# Designing a minibinder for a Marinomonas Lcl domain protein

The target is an Lcl C-terminal domain-containing protein from Marinomonas, possibly a single domain of it. Its site combines an aromatic, hydrophobic surface with acidic patches and an arginine-bearing loop. The binder has 64 residues and meets this site with two helices. All structures and outcomes here are computed predictions, and none has been measured experimentally.

Target sequence: MIRKIIVMMIGFITVGNVSASCRAAIAETTPTSNFEVSASDEVVIDKTTGLMWKRCLEGYSGTDCKTGDAIQATYVTALQNIASINSGSGFAGFTDWRMPNIKELRSIVEEQCNGLALNEDVFPYEDDGTAEDDIRLQFSNTPRPYREAGATWVLGVDFDDGAIVPFSVGSVETDSASLVGSYRLVRNAQ

Starting binder: SKEEARKAIEEIKKIIEQERQKHKKLMEKYAGSSKSIRKNILKSYLYIMFYLTQLLEEYLDLLD

Folding the sequences together gives this model.
Amino acid sequence: MIRKIIVMMIGFITVGNVSASCRAAIAETTPTSNFEVSASDEVVIDKTTGLMWKRCLEGYSGTDCKTGDAIQATYVTALQNIASINSGSGFAGFTDWRMPNIKELRSIVEEQCNGLALNEDVFPYEDDGTAEDDIRLQFSNTPRPYREAGATWVLGVDFDDGAIVPFSVGSVETDSASLVGSYRLVRNAQ
Amino acid sequence: SKEEARKAIEEIKKIIEQERQKHKKLMEKYAGSSKSIRKNILKSYLYIMFYLTQLLEEYLDLLD
């Protein structure tokens, strides 16, 4: 009776979306061995795609990506920030950083996991639960054009579960201005 | 036909505005709710509007 009650209480708690979880029955889609990580240079090479990623989510820095805070920006502001990074000495000796397209962004989704669908050994990710905004919603540069003036869409990813999320960019269709999101940078490794 | 496309475009624009107003009310109603609830309300709105604007574009193509 006591074990039955404890099991039911534990089951109830775990059903209440306690944390990120990974299912052993599903194969990893982003095994750490697919990547060449340089914590000191803060870059990652994905050997399967030939892409180089800036390791920390934009706004974070350091060998553990814990310095700073995630940037929450409109899509246009994010593009301006990328141009600013590239206009100087760049990052890690490169000046060709960009927003990933939706296929590239999806390629780093860890399908084995939910609650956080990302390989944290490759892409350190810290949410201490105090952030006011959801840093798991990330932009891509893949547009869905819309011919009505001042309205367009880009695709992104919710890293809670890896789902594609559309973002309205340009003219405001609600009381809210253009949506804010997080972003990370990529370049061709060649 | 082009007349049918124009009628559909008008109706879709009306639905878009109705969904916009519904979303505004939901965000007000749930302004004090958890971040997860507010994110799901926002995502639902974004998926609906993405679909409606795609449908509008398809009818606009019939006028070209």
């Amino acid at each position: 009776m006591i074990r039955k009650i404890i099991v039911m209480m534990i089951g109830f708690i775990t059903v209440g979306n306690v944390s990120a979880s990974c299912r052993a029955a599903i194969a990893e889609t982003t095994p750490t061995s697919n990547f060449e990580v340089s914590a000191s240079d803060e870059v990652v090479i994905d050997k399967t795609t030939g892409l180089m990623w800036k390791r920390c989510l934009e706004g974070y820095s350091g060998t553990d990506c814990k310095t700073g805070d995630a940037i929450q920006a409109t899509y246009v502001t994010a593009l301006q920030n990328i141009a600013s990074i590239n206009s100087g000495s760049g990052f890690a000796g490169f000046t060709d950083w960009r927003m990933p397209n939706i296929k590239e962004l999806r390629s780093i989704v860890e399908e084995q996991c939910n609650g956080l669908a990302l390989n944290e050994d490759v892409f350190p990710y810290e949410d201490d639960g105090t952030a006011e905004d959801d840093i798991r919603l990330q932009f891509s540069n893949t547009p869905r054009p819309y011919r009505e003036a001042g309205a367009t869409w880009v695709l992104g990813v919710d890293f809670d579960d890896g789902a594609i999320v559309p973002f309205s960019v340009g003219s405001v269709e609600t009381d809210s201005a253009s949506l804010v999101g997080s972003y990370r940078l990529v370049r061709n490794a060649q | 036909s082009k007349e049918e496309a124009r009628k559909a475009i008008e109706e879709i624009k009306k639905i878009i505005e109705q969904e916009r107003q519904k979303h505004k009310k939901l965000m007000e109603k749930y302004a004090g709710s958890s971040k997860s609830i507010r994110k799901n309300i926002l995502k639902s709105y974004l998926y609906i509007m993405f679909y409606l604007t795609q449908l509008l574009e398809e009818y606009l193509d019939l006028l070209d």

Each mutant carries swaps in the binder and is compared with the parent, the best design so far. Swaps carry forward only when a mutant becomes the parent.

## The aromatic surface and neighbouring loops

Q: What happens with lysine 35 to asparagine and threonine 53 to methionine, both on helix 2?

A: The mutant scores far below the parent. Lys35 hydrogen-bonded to the target's Ala131 backbone, and Thr53 to target Arg144 and Trp153. Asparagine has less reach and methionine is a poor hydrogen-bond partner, but the binder has no reliable placement, so neither swap can be singled out.

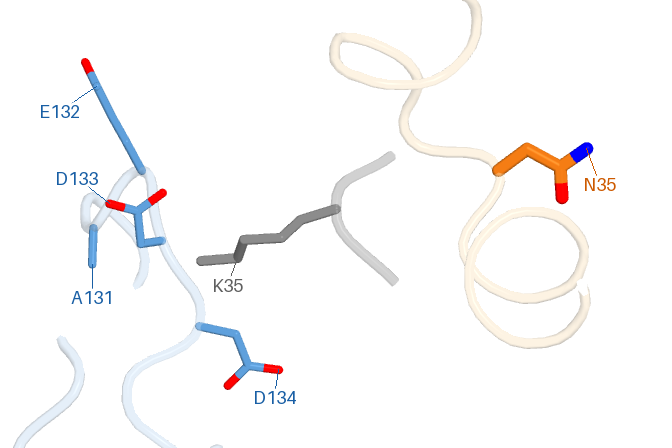
Lysine 35 (gray) to asparagine (orange), laid onto the parent's pose, with target Ala131, Glu132 and Asp133 in blue. The close-ups each come from a single predicted structure, whose polar contacts are dashed; a bond that most other predictions lack is treated as absent in the text.

Q: What about phenylalanine 50 to serine with threonine 53 to tyrosine?

A: This pair comes out ahead and becomes the parent. Ser50 keeps Phe50's contacts with target Trp153 and Pro166, gives up Arg144 and Leu155, and makes a backbone hydrogen bond to Tyr146. Tyr53 trades threonine's hydrogen bonds for broader packing against target Tyr146, Glu148, Ala151 and Trp153. The small serine may make room for the new ring.

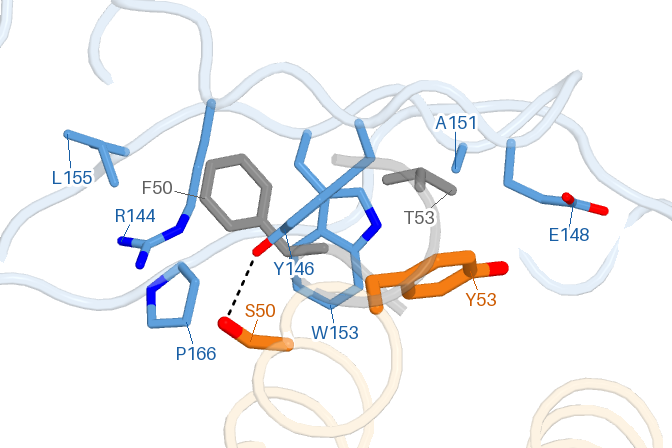
Phenylalanine 50 to serine and threonine 53 to tyrosine, with target Tyr146, Trp153 and Pro166.

Q: On helix 1, how do lysine 13 to glutamate and glutamine 18 to glutamate fare?

A: They fall far behind, leaving the pose uncertain. Lys13 formed a salt bridge with target Glu148, while Gln18 had no steady partner. Repulsion between the new Glu13 and target Glu148 is a plausible cause.

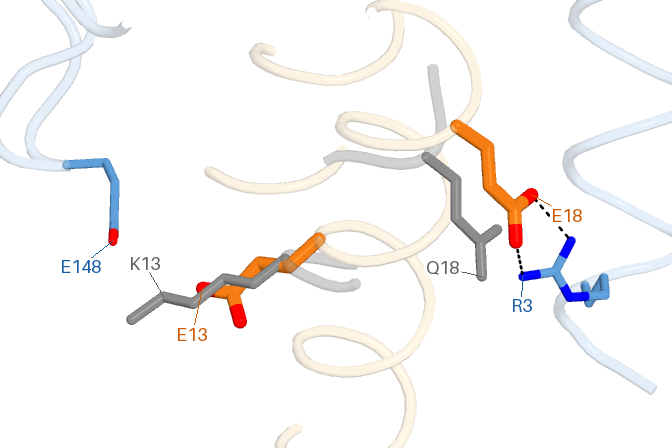
Lysine 13 and glutamine 18 to glutamate, with target Arg3 and Glu148.

Q: And tyrosine 47 to methionine with leucine 60 to glutamate, on helix 2?

A: The mutant scores far below the parent and finds no settled position. Tyr47 rested against target Pro166, and Leu60 against target Arg147. Either contact could matter.

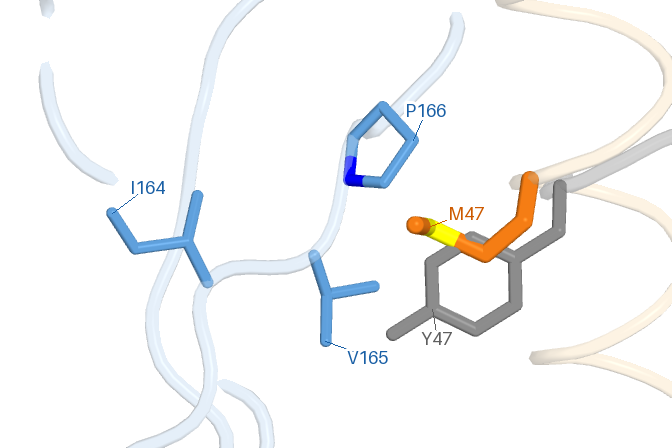
Tyrosine 47 to methionine, with target Ile164, Val165 and Pro166.

Q: What if leucine 60 to glutamate comes with tyrosine 30 to asparagine instead?

A: This too lands far behind, without a dependable pose. Tyr30, on helix 1, had no steady target contact, so suspicion falls on the shared Glu60. Despite its positive charge, target Arg147 may prefer a nonpolar neighbour here.

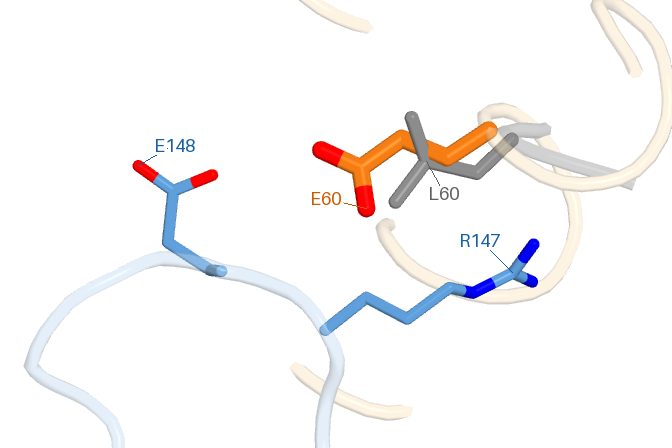
Leucine 60 to glutamate, laid onto the parent's pose, with target Arg147 and Glu148.

Q: How do lysine 13 to glutamate, serine 36 to arginine and glutamate 57 to aspartate combine?

A: They score below the parent. Glu13 replaces the salt bridge to target Glu148 with a close, probably repulsive, like charge. Arg36 only grazes target Asn17, to which Ser36 hydrogen-bonded. The shorter Asp57 still lies against target Tyr146 and Arg147 but loses the salt bridge to Arg147.

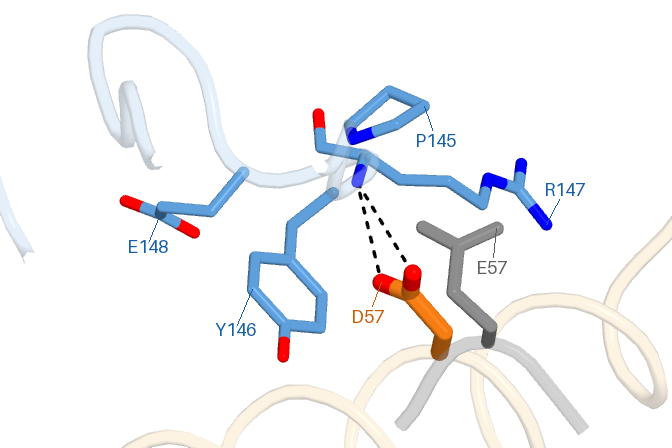
Glutamate 57 to aspartate, with target Tyr146 and Arg147.

## The face of helix 2

Q: What follows from glutamate 11 to aspartate, arginine 38 to glutamate and leucine 56 to valine?

A: The mutant comes out far behind, its placement unclear. Arg38 hydrogen-bonded to the backbone of target Ala131 and Glu132, and glutamate cannot donate such bonds. Valine may also fall short of target Glu148, which Leu56 touched. Glu11, on helix 1, had no steady contact.

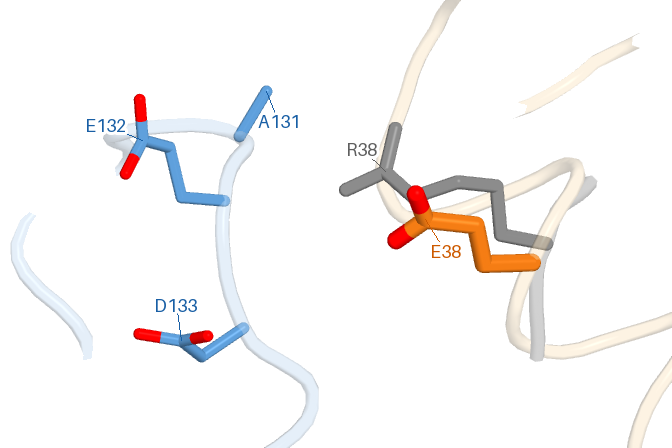
Arginine 38 to glutamate, laid onto the parent's pose, with target Ala131, Glu132 and Asp133.

Q: What about serine 44 to asparagine, methionine 49 to glutamine and tyrosine 53 to glutamate?

A: These score far below the parent, with no trustworthy pose. Ser44 touched target Ile13, while Met49 and Tyr53 both covered target Trp153. An amide and an acid probably suit that aromatic surface poorly.

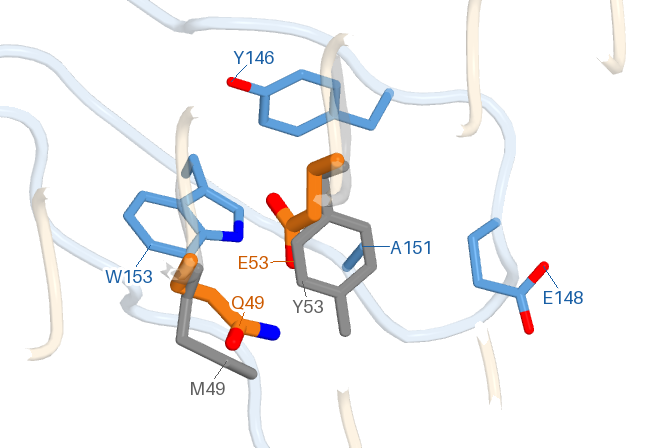
Tyrosine 53 to glutamate and methionine 49 to glutamine, laid onto the parent's pose, with target Tyr146 and Trp153.

Q: How do isoleucine 12 to threonine, serine 44 to glycine and leucine 46 to asparagine fare?

A: The prediction puts them far behind and cannot place the binder firmly. Leu46 nestled among target Trp153, Phe167 and Leu179, an unlikely home for polar asparagine. Glycine removes the side chain beside target Ile13 and may loosen the helix. Ile12 had no steady target partner.

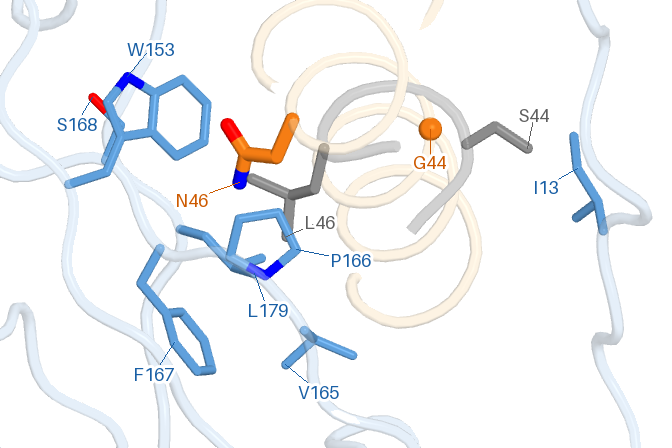
Leucine 46 to asparagine and serine 44 to glycine, with target Ile13, Trp153, Phe167 and Leu179.

Q: What does serine 50 to phenylalanine do alongside glutamate 57 to glutamine?

A: The mutant scores far below the parent, and its pose is unresolved. Glutamine lacks the charge that paired Glu57 with target Arg147. Phe50 fitted against target Trp153 in the starting design, but may now crowd the binder's Tyr53.

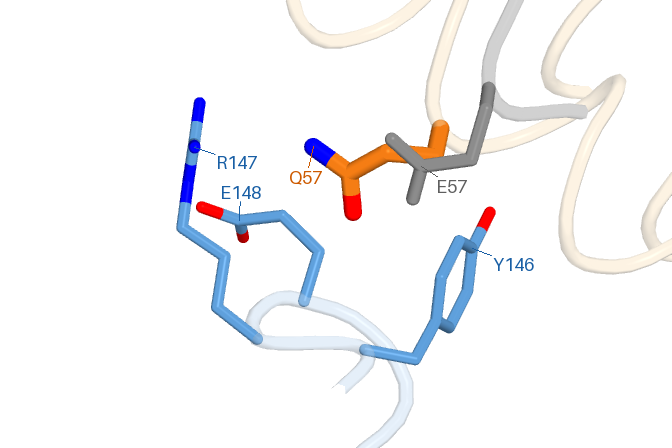
Glutamate 57 to glutamine, with target Tyr146, Arg147 and Glu148.

## The target's N-terminal segment and acidic patch

Q: What happens when glutamine 18 to glutamate joins glutamate 57 to aspartate?

A: The mutant scores above the parent and replaces it. Position 18, previously without a steady partner, forms a salt bridge with target Arg3, and helix 1 gains contacts with target Ile2, Ile6 and Ile10. These gains may offset the salt bridge to target Arg147 that Asp57 gives up. Both swaps earlier came out behind alongside Glu13, which points to that charge reversal as the liability.

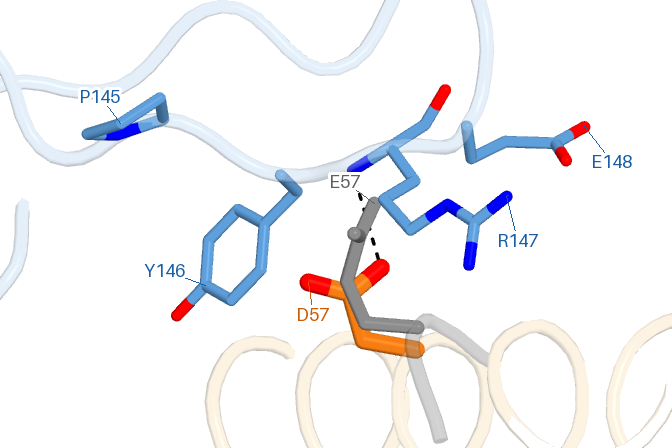
Glutamate 57 to aspartate, with target Pro145, Tyr146 and Arg147.

Q: And lysine 24 to serine, lysine 39 to tyrosine and aspartate 57 to glutamate?

A: They come out far behind, with no convincing pose. Lys39 formed salt bridges with target Asp158 and Asp160, which neutral tyrosine cannot do. That is the likeliest cause, since Lys24 had no steady contact and earlier parents carried Glu57.

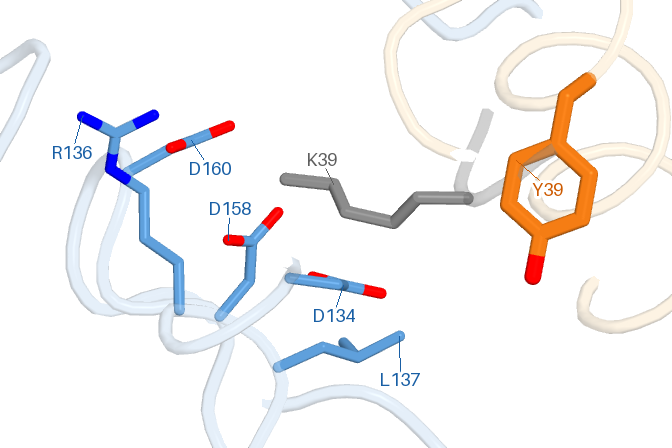
Lysine 39 to tyrosine, laid onto the parent's pose, with target Leu137, Asp158 and Asp160.

Q: What comes of isoleucine 16 to lysine and isoleucine 48 to lysine, one on each helix?

A: The mutant scores far below the parent. Lys16 gains a salt bridge with target Glu148, but Lys48 loses isoleucine's packing against target Ile10 and Ile13. The pose shifts, and helix 1 sheds contacts with target Ile2, Arg3 and Ile6. The new charge pair apparently cannot make up for the lost packing.

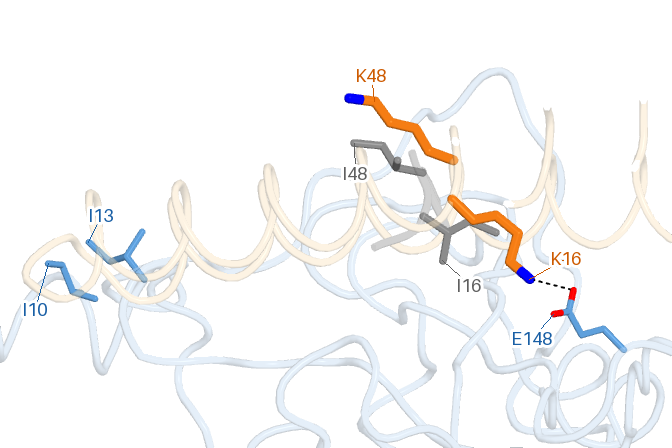
Isoleucines 16 and 48 to lysine, with target Ile10, Ile13 and Glu148.

## Around target Leu179 and Ile10

Q: How do histidine 23 to phenylalanine, serine 36 to arginine and tyrosine 47 to methionine combine?

A: They come out ahead, giving a new parent. On helix 1, Phe23 meets target Ser178 and Leu179, where histidine made no steady contact. Arg36 lies against target Asn17 and pairs with Asp160, although the target's positive Arg136 is close. Met47 keeps target Ile13 but loses Val15 and Pro166. The added hydrophobic contact and salt bridge may both help, but no swap is isolated.

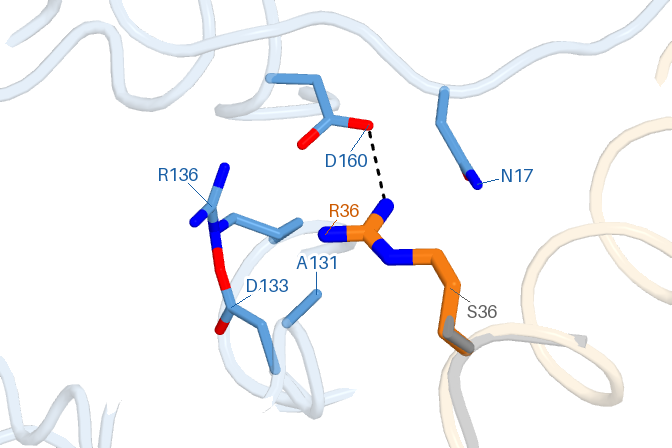
Serine 36 to arginine, with target Asn17, Arg136 and Asp160.

Q: What about glutamate 19 to glycine with leucine 56 to proline?

A: This pair falls far behind, with no clear placement. Glu19 touched target Ile10, and Leu56 target Glu148. Glycine and proline both tend to destabilize helices, so the binder's fold may suffer too.

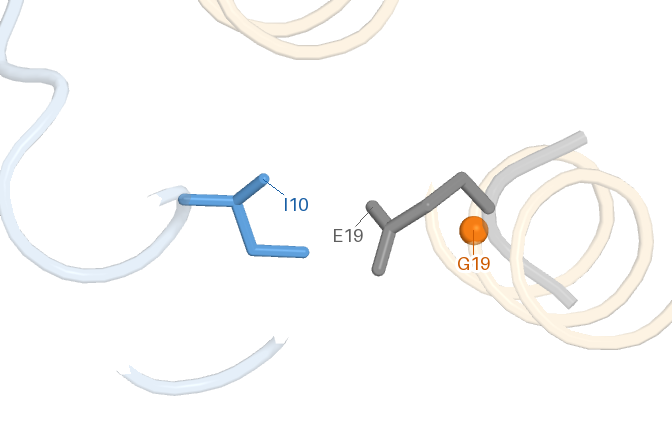
Glutamate 19 to glycine, laid onto the parent's pose, with target Ile10.

Q: How do arginine 20 to lysine and leucine 42 to proline fare?

A: They score far below the parent. Lys20 keeps the charge but loses the salt bridge to target Glu173. Leu42 sat against target Leu137, Phe167 and Leu179, whereas proline only brushes Leu179 and probably distorts helix 2.

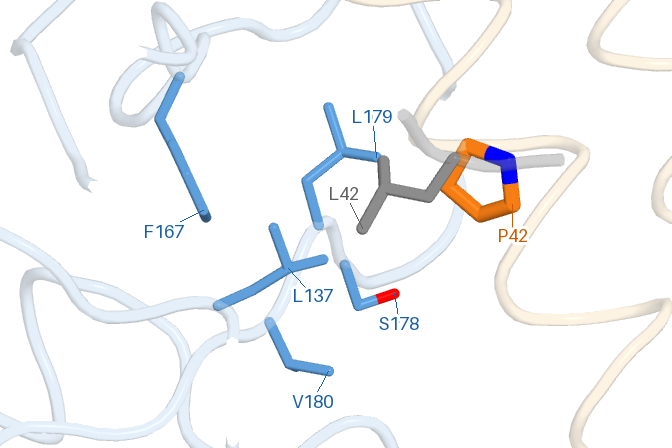
Leucine 42 to proline, with target Leu137, Phe167 and Leu179.

## The whole interface

The best design is the last parent, carrying Glu18, Phe23, Arg36, Met47, Ser50, Tyr53 and Asp57. It scores far above the start, and its interface is predicted with confidence.

Final binder: SKEEARKAIEEIKKIIEEERQKFKKLMEKYAGSSKRIRKNILKSYLMIMSYLYQLLDEYLDLLD

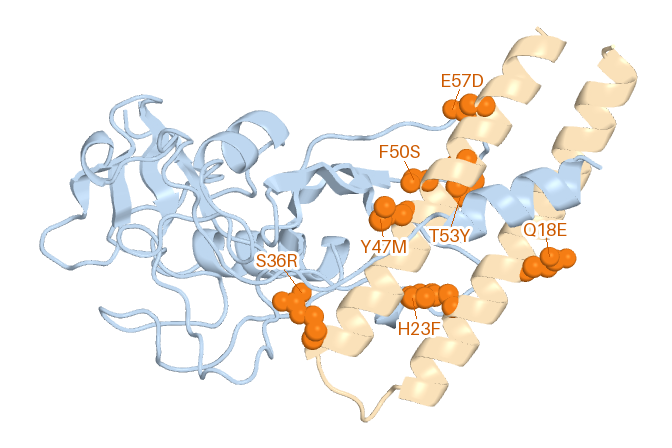
The final complex, with the target pale blue, the binder pale orange and side chains that differ from the start as orange spheres.

The predictions favor a hydrophobic middle on helix 2: Leu42 and Leu46 near target Phe167, Met49 and aromatic Tyr53 on target Trp153 with a small Ser50 alongside, and Ile48 against target Ile10 and Ile13. Binder Phe23 extends this packing at target Leu179, and Leu60 lies along target Arg147.

Around that core they favor complementary charges. Binder Lys13 and Arg20 face target Glu148 and Glu173, while binder Arg36, Lys39 and Lys43 meet the target's Asp158 and Asp160 patch. Binder Glu11 and Glu18 pair with target Arg3, and acids at binder positions 57, 61 and 64 surround target Arg147.

Because swaps came in groups, these individual roles are inferred. The predictions argue against reversing the charge at binder positions 13 or 38, removing it at 39, putting polar side chains on the hydrophobic contacts, and placing glycine or proline within either helix.